The target is a DUF3211 domain-containing protein from the archaeal family Sulfolobaceae, and the sequence used may be just one domain of it. Its site spans several strands and the neighboring loops and helical segments, mixing hydrophobic and polar surface.

Target sequence: MSEVLNYTLQEIQEGKYKIETDEENLELILHPVLLKVFKKDDKYSFVVQNIISVNTDKPRFGPLCSSNTLNSRPAKIRKIEVLNEPKIVLKIDEKIFNIIIKVTNISIYPDYRDSFGSPCVMVSTVVLY

The starting design is a 92-residue minibinder: NLTVVAVGLVDDDDDNGIRHRIAVLIIKNGDEIKKLKIYMQTDDDDDDDADEELLDIIRTFLRDYAKARGIPFSEKIIREIRARIDAAKAQQ

Predicted starting complex, target first:
């Protein structure tokens, strides 16, 4: 049986990335949000939702981001510079957990734009502890 | 003071019946403006559950944001975001 745990949040570090593409340069900020901690069979599970902020050096408008965005051609990424790694530090009872949010994929779809004129970006992550 | 500038939603179902939601939230704290995108994916077709999940993510983020900056947090901003979510859905 799983058990929802109380915890003390000690630190949240947002991820910050500079991304160079063949068309535009982006700043991506990833805000990890810890929603729940629970334990099942002596294993901890952390429910984390990521919120994304994207800025571009070449804002322009286009079709809004949707599920159909994933069918469009992705941008060619030339370089990703990691300025900050996303991280959560919390305490459960007397034990400290350092939770790393590892970005496993960044996909950029420049033909679709958000309401700010930035391209649609999809980010995949895994939680490591 | 935390205020809501804008809330936008795009909801659609893909070919597999999976609901995709892209939520865009613009908030303001003094001169600071945050433009936030939240992508959600669910195979649950209950819109009320999807709305409460989105609000839970936003509430948790805003509490963290407010705490880090030493500003007060109130459920008033969440009630306004809920109202804007409802309005955005009515326009779909």

The binder's third strand pairs with the target's backbone at Ile52, while its first helix lies over target Val33, Leu35 and Ile51. All structures and outcomes here come from computer prediction, with no laboratory measurement behind them. Each candidate changes the best binder so far, called the template, and is compared with it.

What do Leu36Phe and Tyr39His do to the binder's third strand? Together they are predicted to boost binding greatly. Leu36 rested on target Ile51, and the larger phenylalanine reaches His31 as well. Position 39 trades a backbone hydrogen bond to target Gln49 for packing on Met122, and binder Lys35 gains contacts with target Val54 and Asp114. Fuller coverage of the target's strands may explain the gain, though neither change is tested alone. Both enter the template.

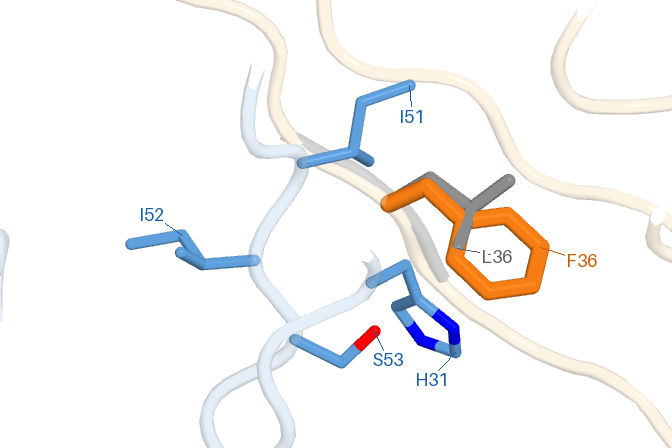
Leu36Phe beside target His31, Ile51 and Ser53, with the old side chain gray, the new one orange and target residues blue. In every panel, a dashed line is a polar contact in that particular model; the text follows the consensus of the predictions, so the two can differ.

How does Lys35Arg fare on the same strand? Predicted affinity falls, so lysine stays. Arginine keeps the salt bridge to target Asp114 and the packing on Phe116, but loses the hydrogen bond to Ser118 while making one to Asn55. Since the charge is unchanged, the spot probably suits lysine's compact tip better than a broad guanidinium group.

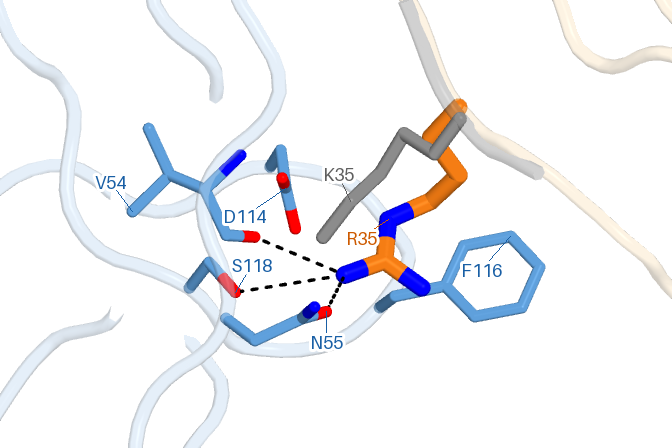
Lys35Arg with target Asn55, Asp114, Phe116 and Ser118.

What about Ile22Phe, in the second strand? This change is predicted to strengthen binding and is carried forward. Isoleucine touched target Cys65 and Ser66, whereas the ring extends to Ser67 and Met122, apparently filling available space. Binder Lys37 also forms a salt bridge with target Asp114 and moves its hydrogen bond from the backbone of Val121 to that of Pro119.

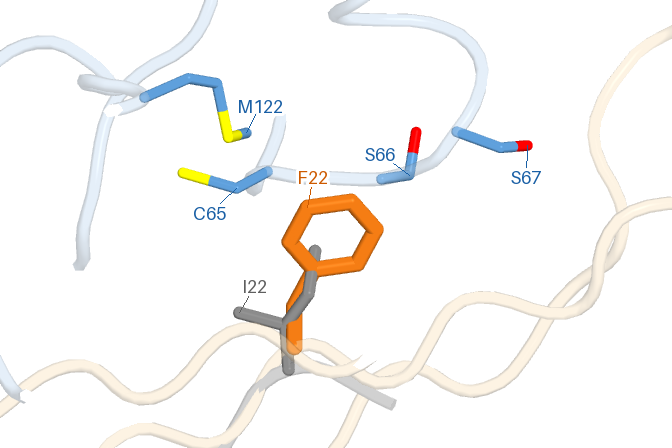
Ile22Phe against target Cys65, Ser66, Ser67 and Met122.

What follows from Asp14Lys, a charge reversal in the first strand? The calculation strongly disfavors it, and the template stands. Asp14 only grazed target Ser67, and lysine finds no lasting partner. Elsewhere, binder Phe22 loses target Ser67 and binder Lys35 loses its bond to target Val54. So faint an original contact does not explain the drop, which may be indirect.

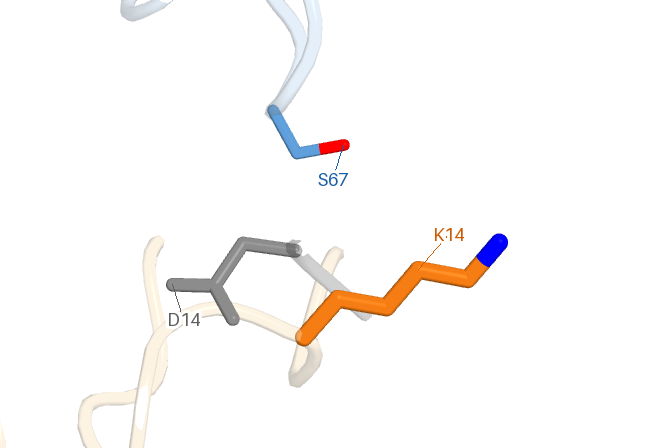
Asp14Lys near target Ser67.

Suppose Phe22Leu and Lys37Leu are made together? Predicted affinity falls sharply, and neither is kept. Leu22 touches only target Cys65, giving up the ring's wider reach. Leu37 preserves the backbone pairing with target Ile52 and packs against it, but cannot form the salt bridge to Asp114 or the hydrogen bond to Pro119. Either loss could be responsible.

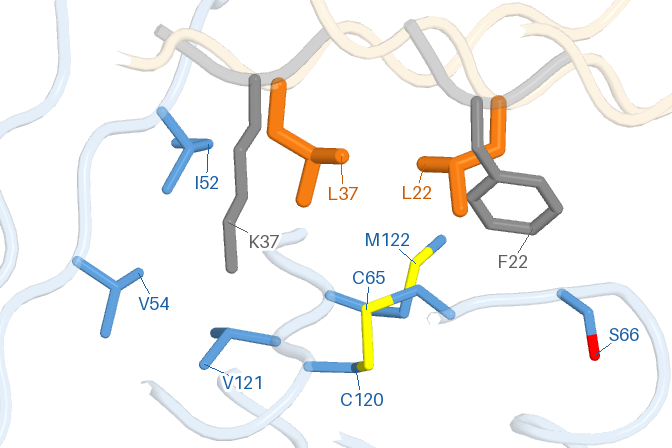
Lys37Leu and Phe22Leu with target Ile52, Cys65, Ser66 and Met122.

What comes of Asp15Ile, Lys35Phe and Thr60Val? The trio is predicted to weaken binding severely and is dropped. No reliable bound arrangement emerges, so only the old contacts offer clues. In the binder, loop residue Asp15 hydrogen-bonded to target Asn71, Lys35 engaged target Asp114 and Ser118, and helix residue Thr60 lay on target Val33 and Leu35. Removing lysine's polar links is one plausible cause.

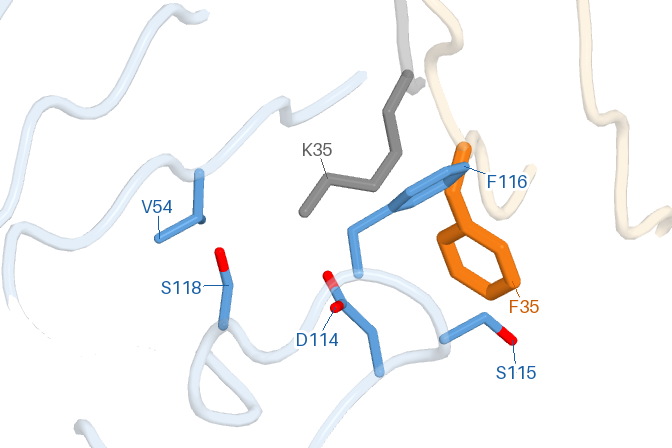
Lys35Phe with target Val54, Asp114, Phe116 and Ser118.

Where do Asp15Tyr, Phe36Tyr and Tyr65Phe lead? This candidate is heavily disfavored by the calculation and set aside. Tyr15 merely brushes target Asn71, where aspartate made a hydrogen bond, and Phe65 loses a marginal contact with target Glu14. Tyr36 still packs on target His31 and Ile51 and adds Ser53, but binder Asp12 and Phe22 both lose packing on target Ser67. The extra contact evidently does not compensate.

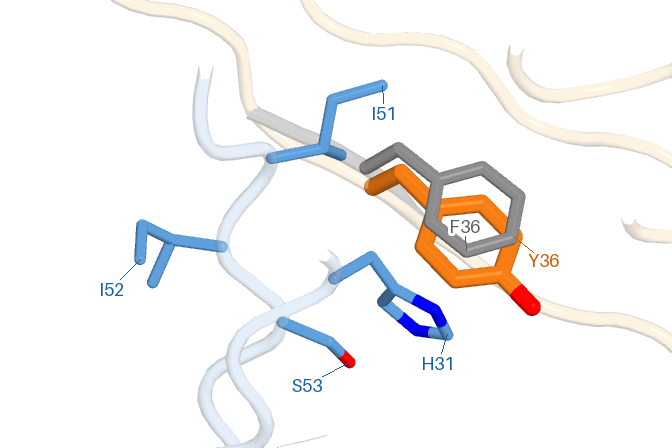
Phe36Tyr beside target His31, Ile51 and Ser53.

What is the effect of Asp13Thr, His20Ile and Ile38Phe, one in each of three strands? Predicted affinity falls steeply, leaving the template as it was. The complex cannot be modelled with confidence. Binder Asp13 and His20 only skimmed the target around Ser67, whereas Ile38 sat on target Ile51. A ring there might crowd the paired strands, but the changes cannot be separated.

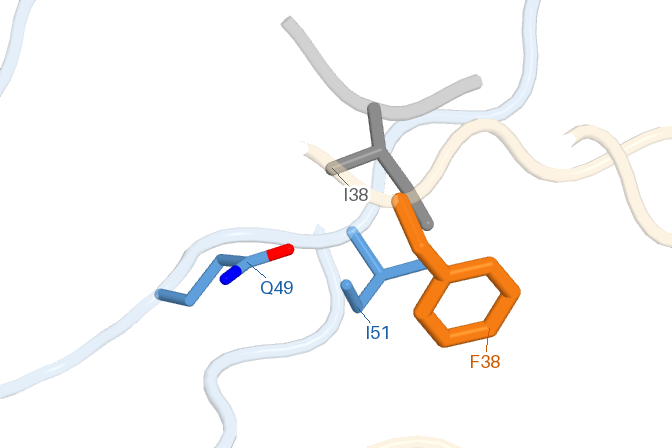
Ile38Phe near target Gln49 and Ile51.

How do Val10Tyr and Phe22Tyr work out? They are predicted to diminish binding greatly and are discarded. Val10 packed on target Ser66, and tyrosine adds packing and a hydrogen bond with Ser67. Tyr22, however, holds none of phenylalanine's contacts, and binder His39 leaves target Met122. The two tyrosines may compete for space, or the hydroxyl at 22 may fit poorly.

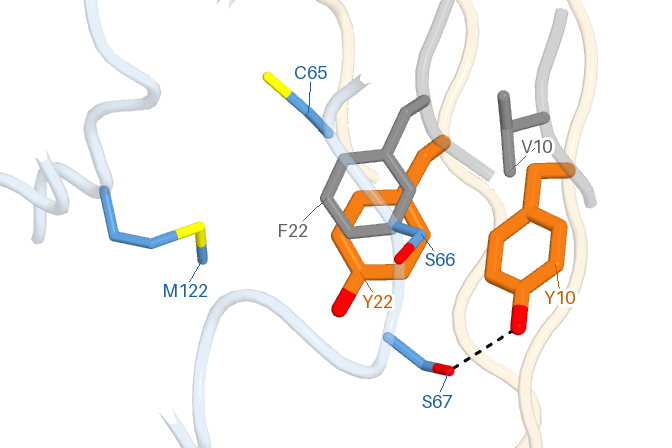
Phe22Tyr and Val10Tyr with target Cys65, Ser66, Ser67 and Met122.

What if the binder takes Asp12Glu, Lys35Glu and Phe61Gln? The calculation disfavors this set by a wide margin, and it goes no further. The binder's placement becomes uncertain. Asp12 had hydrogen-bonded to target Ser67, and Phe61 had covered target His31, Val33 and Ile51. Likely liabilities include a negative Glu35 facing target Asp114 and a polar glutamine on that largely hydrophobic patch.

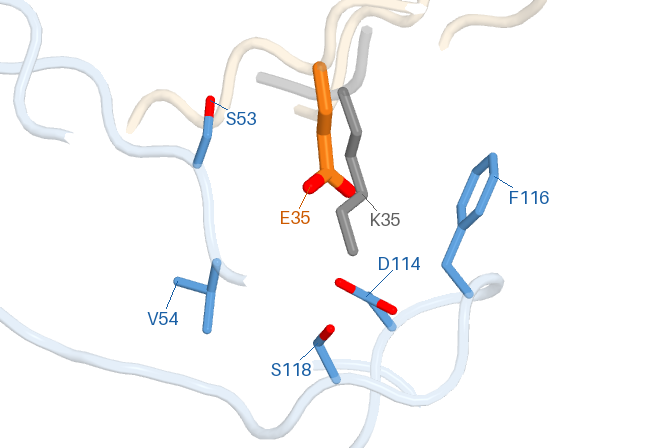
Lys35Glu, laid onto the earlier design's pose, with target Asp114, Phe116 and Ser118.

And Asp12Glu paired with Thr60Ile? Predicted affinity again falls a long way, so both are rejected. Glu12 keeps the hydrogen bonds to target Ser67 and adds packing on Ser66, while Ile60 touches target Val33 and Leu35 as threonine did. Binder Val10 loses target Ser66, though, and binder Phe22 loses target Cys65. The longer acid may displace its neighbors, but the contacts leave the size of the loss unexplained.

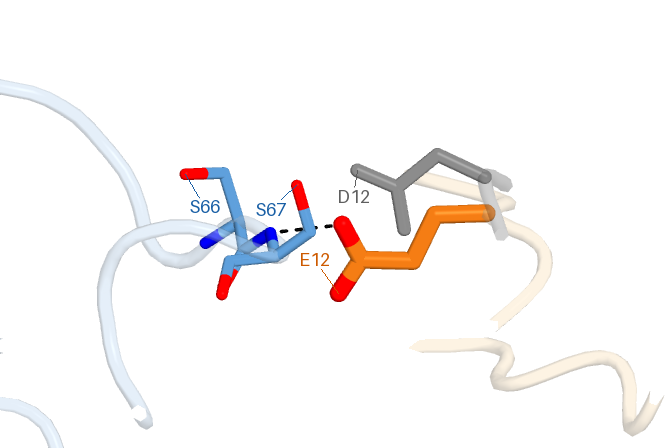
Asp12Glu beside target Ser66 and Ser67.

What do Gly8Asp, Asn29Val and Asp49Glu bring? The combination is favored by the calculation and becomes the template. Asp8, in the first strand, hydrogen-bonds to target Ser115 where glycine had no steady contact, and binder Val10 now reaches target Leu64. Binder positions 29 and 49 make no lasting target contact before or after. The new bond is the most visible explanation, although effects on the binder's own fold could contribute.

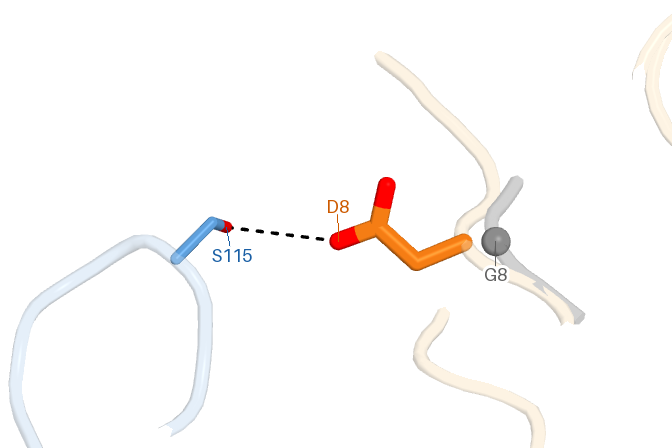
Gly8Asp near target Ser115.

How does the binder respond to Asp12Gln and Ile26Lys? The pair is predicted to weaken binding and is not adopted. Gln12 keeps the bond to the backbone of target Ser67 but loses the side-chain bond and the packing. Lys26, in the second strand, still lies on target Phe116, while binder Lys35 loses its salt bridge to target Asp114. A second positive charge near Phe116 may unsettle that link.

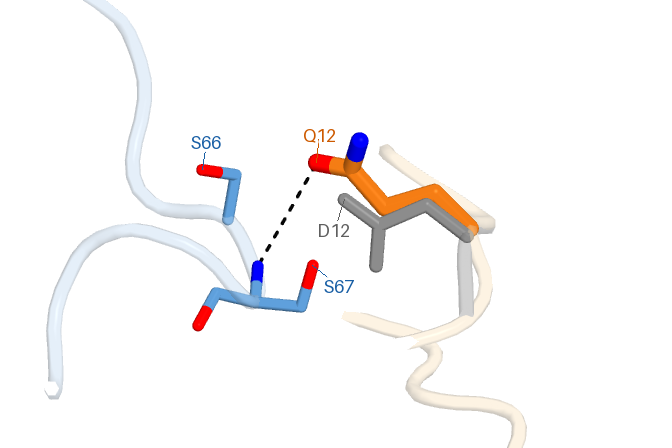
Asp12Gln beside target Ser66 and Ser67.

What does Asp13Ser do alone? Predicted affinity is essentially unchanged, and the template keeps aspartate. Both residues make only glancing contact with target Ser67, suggesting that this charge contributes little.

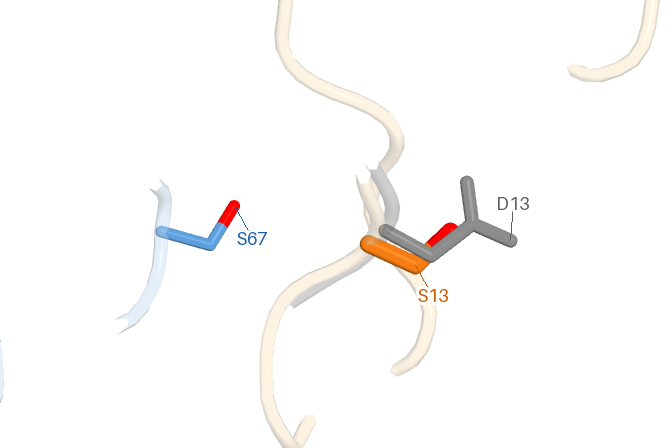
Asp13Ser near target Ser67.

What results from Asp12Ala, Lys37Met and Phe61Leu? They are predicted to diminish binding substantially and are left out. Ala12 loses the hydrogen bonds to target Ser67. Met37 retains the pairing and packing with target Ile52 but not the links to Asp114 and Pro119, and binder Asp8 loses target Ser115. Leu61 touches the same residues as phenylalanine, so the missing polar contacts seem the likelier cause.

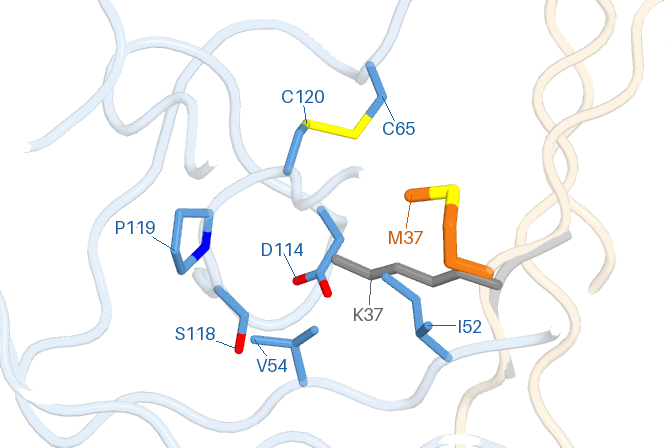
Lys37Met with target Ile52, Asp114 and Pro119.

What happens with Ile57Glu, in the first helix? Predicted affinity falls drastically, so isoleucine remains. It packed on target Leu35 and Gln49, whereas glutamate yields no dependable model of the complex. Pressing a charge against leucine, with no evident positive partner, is probably costly.

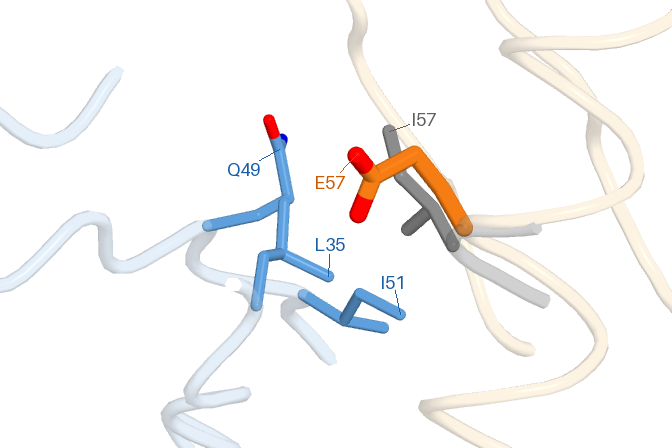
Ile57Glu, laid onto the earlier design's pose, with target Leu35, Gln49 and Ile51.

The best design overall carries Gly8Asp, Ile22Phe, Asn29Val, Leu36Phe, Tyr39His and Asp49Glu. It is predicted to bind far more strongly than the start, with a confidently modelled interface.

Final sequence: NLTVVAVDLVDDDDDNGIRHRFAVLIIKVGDEIKKFKIHMQTDDDDDDEADEELLDIIRTFLRDYAKARGIPFSEKIIREIRARIDAAKAQQ

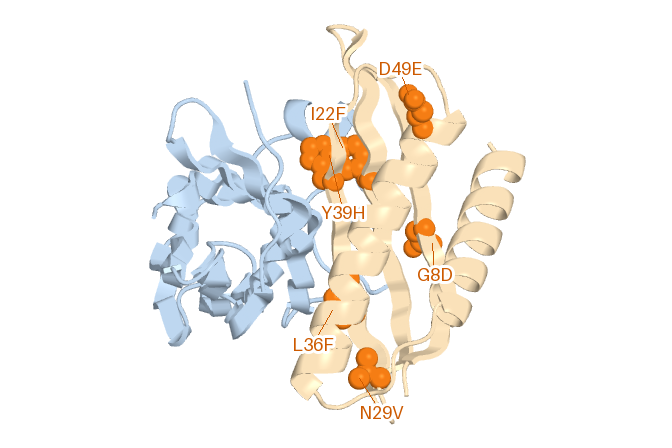
The whole final complex, with the target pale blue, the binder pale orange and side chains that differ from the start as orange spheres.

For this target, the predictions favor a binder strand paired with target Ile52 and flanked by hydrophobic packing. That means binder Phe22 against target Cys65 to Ser67 and Met122, and binder Phe36, Ile38, Ile57, Thr60 and Phe61 across target His31, Val33, Leu35 and Ile51. The favored polar anchors are binder lysines at 35 and 37 facing target Asp114, with short acids at 8 and 12 for target Ser115 and Ser67.

Single changes give the clearest guidance: prefer phenylalanine to isoleucine at binder position 22, and avoid arginine at 35, lysine at 14 and glutamate at 57, while 13 tolerates serine. Combined changes argue more tentatively against replacing binder Asp12 or Lys37, or turning Phe22 or Phe36 into tyrosine.